How does a small helical protein hold on to a surface made largely of loops, where greasy rings lie beside charged side chains and exposed backbone? It has to cover the rings without stranding polar groups that give up their water. That is the problem posed by our target, a fascin domain-containing protein from Xylariales, to a three-helix minibinder of 66 residues.

Target: MDNPWENEDNASIASPDTAAVYTPIHTTEQHVPSRDDPSGARDSVGSAPVPGGTYMIRHQASGNMLSLEQGQLKLRSSPQSGNHWNCIQNHGYFGFIETVSGNFLGRDGNYGFRAEARLHLLREWFIVTRAGDEGYHLQSPHWFSLRWVGIGEDGQTLIDVASIDHAALWKFVEL

Starting binder: QSQEELNKIPAKFLKSMGKKFKKEFAGEGEDESEDEKMKKMEKFAKRQLKNLPPELKQLQQQQQQQ

Co-folded model of the target and the binder:
């Protein structure tokens, strides 16, 4: 009785493009800026945020920006303000401070997120993890365990999620 | 030093705090609201930050040199 799960040498699996009535977009997927282009790094997957830098935090799937408007944390397509976040790092944890309010992004204590804290404590701790070439995940402690940041059903609010399969993908756009 | 390797240090610290928190506050929480629990967690975390393990101290120094 051997391991029927061990055949990962599927490199020879020819793609069944034979059914590709959708073709091919022989364009978009490769219009991506060159991989050596410095500006391309910000446009495709971007780099991880660097402490000291200021970023817009873009939700990859929607293109919307994380914004704090009138005390409300939302994803916005055309934010007027509240969408610039200073990046810091303490004790290995990232923190994100909205530049106008001075408030830290953090947990609201009910599986959601808000920006109301003035200090970088447990609720305002984040781990930034690269997700291949798709962007970054954000993780936040919940009861001293890391969970991911996701998007609520309204498409505008942040929620925590227990599975990476539901984690939102983010890009940090340097200003 | 990749960000994934650097992330292991704070993640290990978080797990260690969780074990200590559960041990120190065992038997509490039945009468507590979520807000009371959260305040205890934050106070506990502040206390743990006063006695950082060497790995976190080194990481903090690197970040202050940015």

Every structure and binding effect here is a computed prediction, not an experimental finding. Each design is made from, and compared with, the best so far, called the working design.

Q: Binder Pro10, in helix 1, rests on target Gly92, Tyr93 and Ile127, and its backbone hydrogen-bonds to Tyr93. Would P10V disrupt binding?

A: Yes, predicted binding is severely disrupted, and no reliable bound arrangement emerges. Valine branches right beside the backbone and may fit poorly this close to the target. We keep the starting binder.

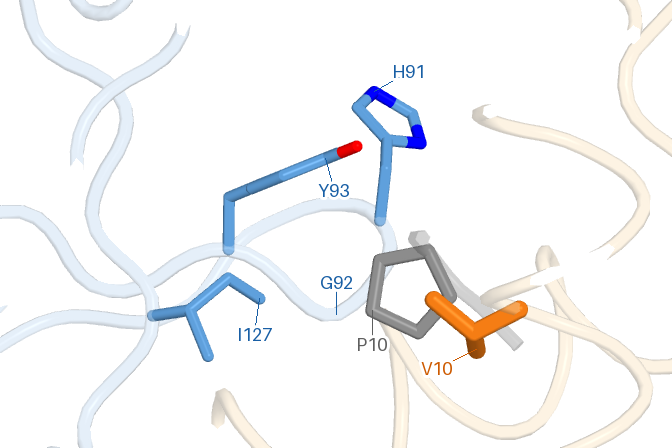
P10V near target Gly92, Tyr93 and Ile127, with the old side chain gray, the new one orange and target residues blue. Throughout, dashed lines are the polar contacts of just the one model drawn; the text counts only contacts that most of the models share.

Q: Binder Asp35, in helix 2, only grazes target Arg123. Can the D35E variant out-bind the working design?

A: Yes, it is predicted to. Glu35 forms a salt bridge with Arg123, probably because its extra methylene brings the carboxylate within reach. The design gains even though binder Gln60 loses its hydrogen bond to target Asn90 and binder Glu42 now lies near the like-charged target Glu124. D35E is carried forward.

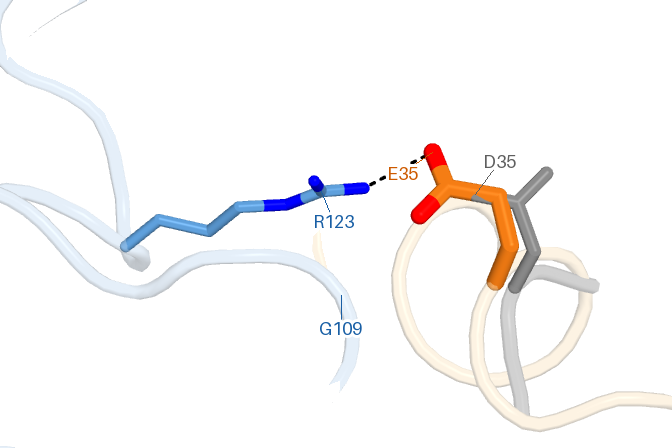
D35E with target Gly109 and Arg123.

Q: Binder Met38, in helix 2, lies against target Arg123, and binder Leu56, in helix 3, against target His91. Does M38Q+L56F send binding up, down, or leave it flat?

A: Sharply down in the prediction, with no dependable placement on the target. Glutamine may cover the arginine's hydrocarbon stem less well, or phenylalanine may crowd the histidine. We cannot separate the two, and keep neither.

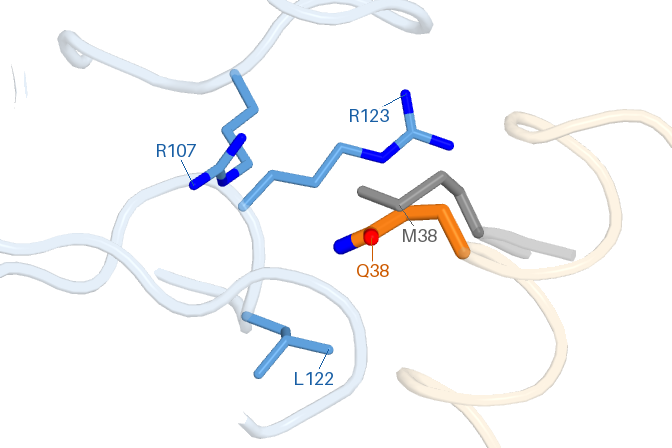
M38Q with target Arg107, Leu122 and Arg123.

Q: Binder Phe13, in helix 1, touches target Tyr93, while binder Lys46, in helix 2, touches target Leu121. Could F13M+K46M cost the binder some of its grip?

A: No, the modelled grip stays about as before. The binder shifts, with Met13 reaching target His91 as well as Tyr93, and Met46 still on Leu121. Binder Ala45 gains target Trp125, but binder Leu56 leaves His91 and binder Gln63 loses its hydrogen bond to target Gln89. Gains and losses seem to cancel, and the working design stands.

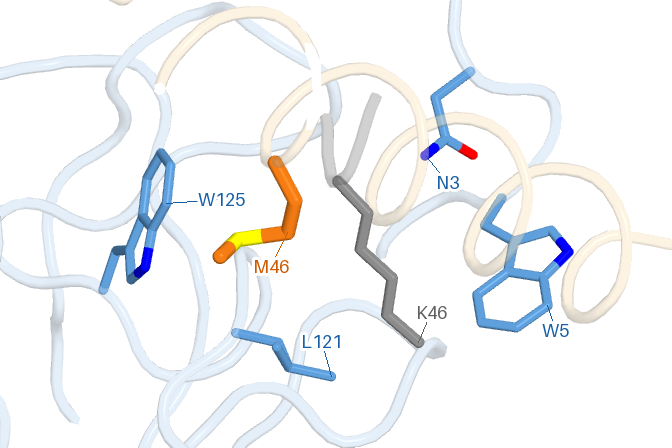
K46M with target Leu121 and Trp125.

Q: Binder Lys46 leans on target Leu121, whereas binder Gln64, in helix 3, has no lasting partner. Can K46A+Q64Y be regarded as beneficial?

A: No, it is predicted to be very detrimental, and the complex becomes uncertain. Lysine and methionine both offer Leu121 a long nonpolar chain, which alanine lacks. That may matter, but the bulky new tyrosine could equally be responsible. Both swaps are dropped.

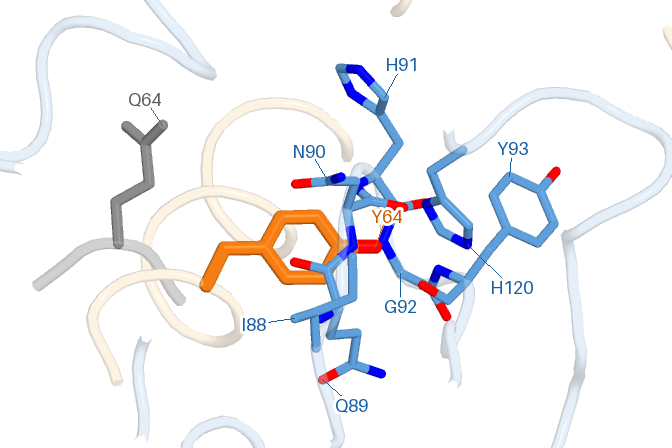
Q64Y with target Gln89, Asn90 and His91.

Q: Binder Phe21, in helix 1, contacts target Phe144. Binder Glu42, in helix 2, pairs with target Arg123 while sitting near target Glu124. If the binder carried F21I+E42K, would binding get stronger?

A: No, it is expected to weaken greatly, and no convincing complex forms. Lysine would relieve repulsion from Glu124 but face Arg123 with a like charge, while isoleucine gives up a ring. Either could explain the loss, and neither stays.

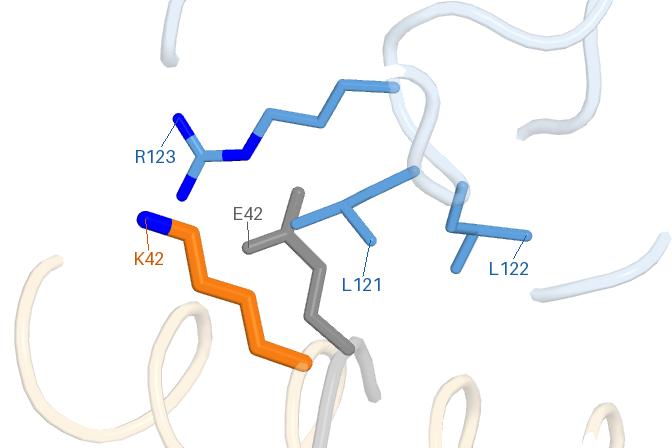
E42K with target Leu121, Leu122 and Arg123.

Q: Return to binder Pro10, set against target Gly92, Tyr93 and Ile127. Would P10S disrupt binding?

A: Yes, predicted binding falls steeply, with no trustworthy placement. In this sequence, serine's small polar side chain may not make up for the packing and rigidity of the proline ring. Proline remains in the working design.

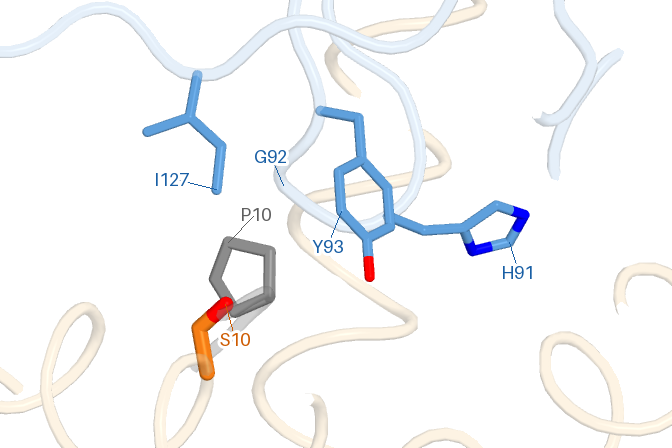
P10S with target Gly92, Tyr93 and Ile127.

Q: Binder Glu34, in helix 2, just brushes target Gly109 and Trp143. Can the E34W variant out-bind the working design?

A: No, it falls short in the prediction. The new tryptophan does settle against target Asp108, Gly109 and Trp143, and as the binder shifts its Met41 picks up target Leu122. Those added contacts do not explain the decline, though losing a negative charge not far from target Arg123 might contribute. The swap is discarded.

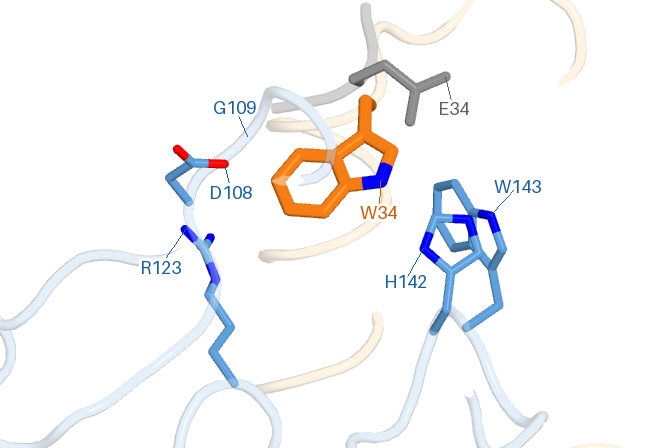
E34W with target Asp108, Gly109 and Trp143.

Q: Binder Glu32, in the loop before helix 2, has no steady partner. Binder Met41, within that helix, lies on target Trp143 and Phe144. Up, down, or flat: how does E32L+M41A affect binding?

A: Up, by prediction. Ala41 keeps both aromatic partners, and the binder moves so that Leu32 meets target Trp5. Binder Phe21 and Lys37 also reach Trp5, and the backbone of binder Glu28 hydrogen-bonds to it. Perhaps alanine lets the helix sit closer while leucine helps recruit this extra ring, but neither swap can claim the credit alone. Both are carried forward.

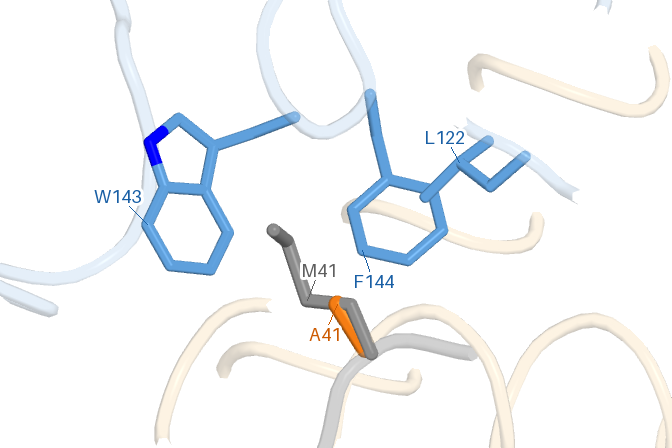
M41A with target Leu122, Trp143 and Phe144.

Q: In helix 1, binder Gln3 touches target Phe94, and binder Met17 touches target Trp125 and Phe144. Could Q3R+M17F loosen the grip?

A: Yes, the predicted grip loosens drastically, leaving no credible bound structure. A rigid phenyl ring may not fit where flexible methionine adapts to the target's rings, although the new charge at position 3 is also a suspect. The working design is unchanged.

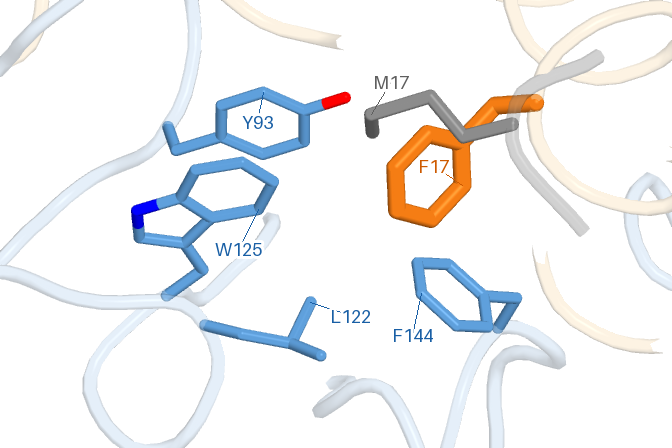
M17F with target Trp125 and Phe144.

Q: Binder Lys20, in helix 1, makes no sustained contact with the target. Can K20L be regarded as beneficial?

A: No, it is computed to be strongly detrimental, and the binder finds no reliable seat. Target contacts offer no explanation. The lysine may instead support the binder's own fold or charge balance, and it stays.

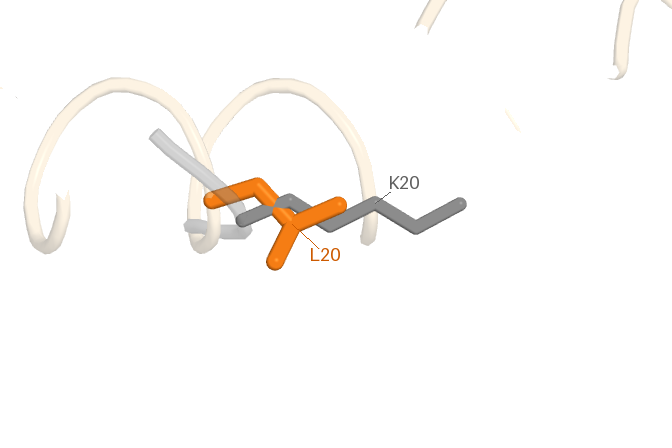
K20L, with no target residue close enough to be drawn.

Q: Binder Pro10 still sits on target Gly92, Tyr93 and Ile127, and binder Gln58, in helix 3, has no regular target contact. With P10S+Q58E, would binding get stronger?

A: Yes, it is predicted to get stronger. Ser10 hydrogen-bonds to the backbone of Gly92 and keeps both the packing and the backbone hydrogen bond with Tyr93, while Glu58 finds no steady partner. Binder Ala45 gains target Trp125, although binder Phe44 leaves target Phe144 and binder Gln63 stops packing against target Gln89.

Recall that P10S on its own fares badly in the earlier sequence. Now it comes with Q58E and follows E32L+M41A, so its value apparently depends on context, and we cannot say which difference matters. Both swaps join the working design.

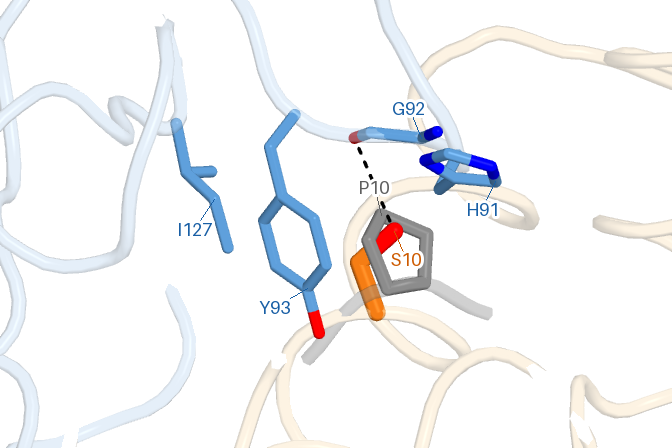
P10S with target His91, Gly92 and Tyr93.

Q: Binder Glu42 lies along target Leu121 and Arg123, forming a salt bridge with the arginine near target Glu124. Binder Gln60, in helix 3, touches target His91 and hydrogen-bonds to its backbone. Would E42A+Q60T disrupt binding?

A: Yes, the model predicts a large loss and cannot place the binder with confidence. Alanine cannot form the salt bridge, and threonine is probably too short for the hydrogen bond. Both designs that replace Glu42 fare badly, but each carries another swap, so its role remains an inference. We keep Glu42 and Gln60.

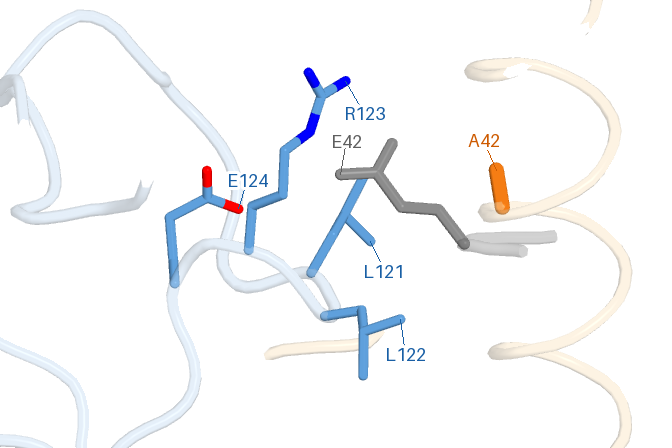
E42A with target Leu121, Arg123 and Glu124.

Q: Binder Ala41 nestles against target Trp143 and Phe144. Can the A41W variant out-bind the working design?

A: No, its predicted binding falls far short. Trp41 touches Trp143 but not Phe144, and the binder is displaced. Despite some new helix 1 contacts, binder Leu14 loses Phe144, and binder Met17 loses both Phe144 and target Trp125. A site that accepts flexible methionine or small alanine seems unable to hold a broad, rigid indole. Alanine stays.

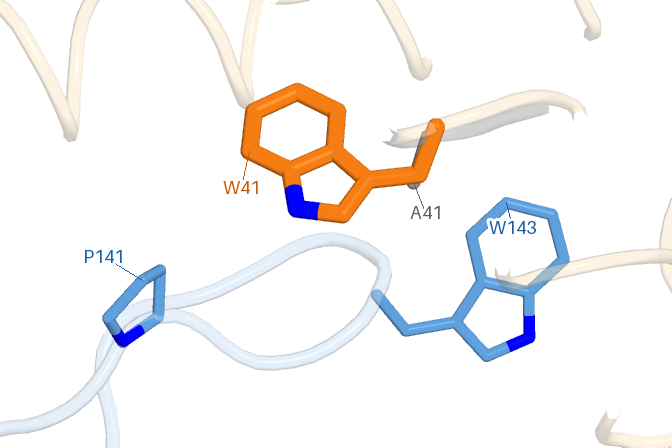
A41W with target Pro141 and Trp143.

Q: Binder Leu49, late in helix 2, contacts target His91 and Trp125. Does L49F move binding up, down, or not at all?

A: Down, and by a wide predicted margin. Phe49 touches the same residues, so the contacts alone do not account for it. The larger, flatter side chain may fit less comfortably between them, and we retain leucine.

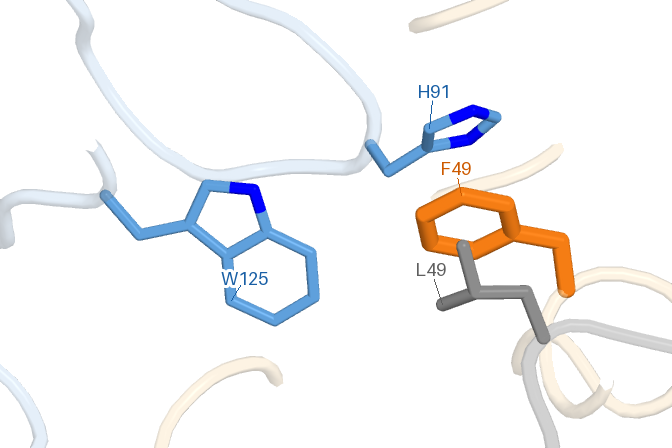
L49F with target His91 and Trp125.

Q: Consider binder Ala41 again, midway along helix 2 and facing target Trp143 and Phe144. Could A41P cost the binder some grip?

A: Yes, a great deal in the prediction, which yields no well-defined complex. Proline lacks the backbone hydrogen a helix needs, so it probably distorts the segment facing those rings. The swap is set aside.

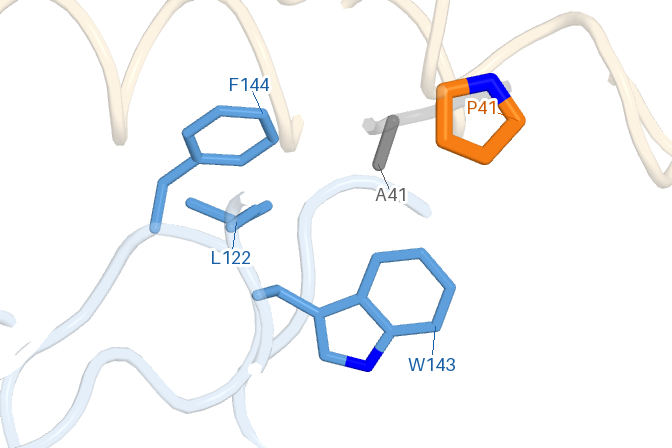
A41P with target Leu122, Trp143 and Phe144.

Q: In helix 1, binder Lys8 has no stable target contact, and binder Lys22 rests on target Pro4. Is K8F+K22L beneficial for engaging the target?

A: No, it is predicted to be inconsequential. Phe8 merely skims target Pro16 and Leu22 skims target Trp5, while binder Gln63 regains its packing on target Gln89. The new greasy groups probably bury too little surface to matter, and neither is kept.

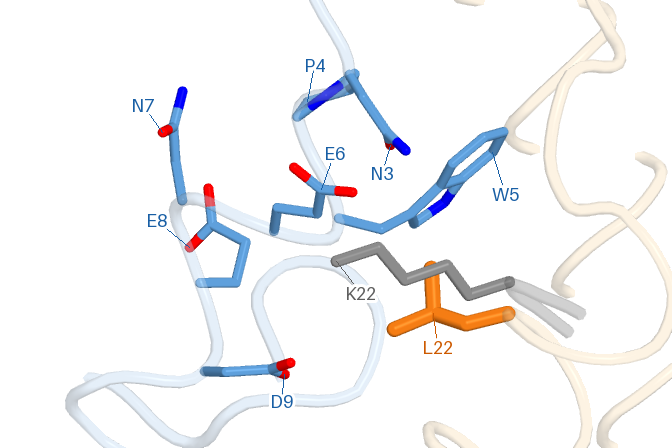
K22L with target Pro4, Trp5 and Glu6.

The best design overall therefore carries P10S+E32L+D35E+M41A+Q58E. It is predicted to bind far better than the start, with a confidently modelled interface.

Final binder: QSQEELNKISAKFLKSMGKKFKKEFAGEGEDLSEEEKMKKAEKFAKRQLKNLPPELKELQQQQQQQ

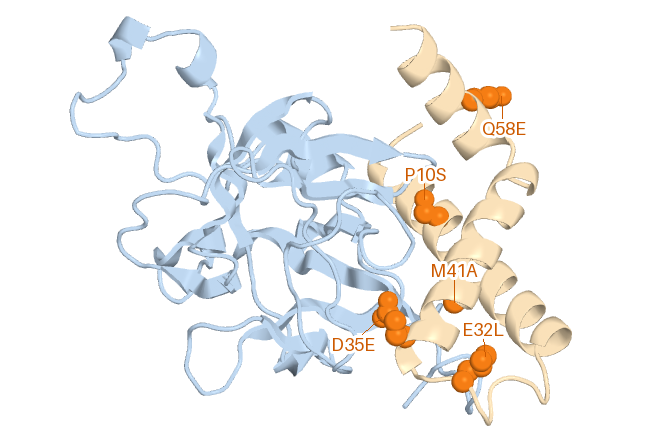
The final complex, with the target pale blue, the binder pale orange and side chains that differ from the start as orange spheres.

So what does this target want? The predictions favor a close nonpolar fit over its Trp125, Trp143 and Phe144, supplied by binder Leu14, flexible Met17, aromatic Phe21, small Ala41 and Ala45, and Leu49, which also meets target His91. They favor covering target Trp5 too, with binder Phe21, Lys37 and Lys40. Binder Leu32 arrives with that patch but is not a steady contact in the final model.

Around this core, the predictions favor long acidic side chains at binder positions 35 and 42 for target Arg123, with binder Met38 alongside. Binder Asn7, Ser10 and Gln60 hydrogen-bond to the target's backbone, though serine at 10 succeeds only in the later sequence.

The predictions disfavor tryptophan at binder position 34 or 41, phenylalanine at 49, valine at 10, proline at 41 within helix 2, and leucine in place of Lys20. At this site, the fit of a side chain appears to count for more than added hydrophobic bulk.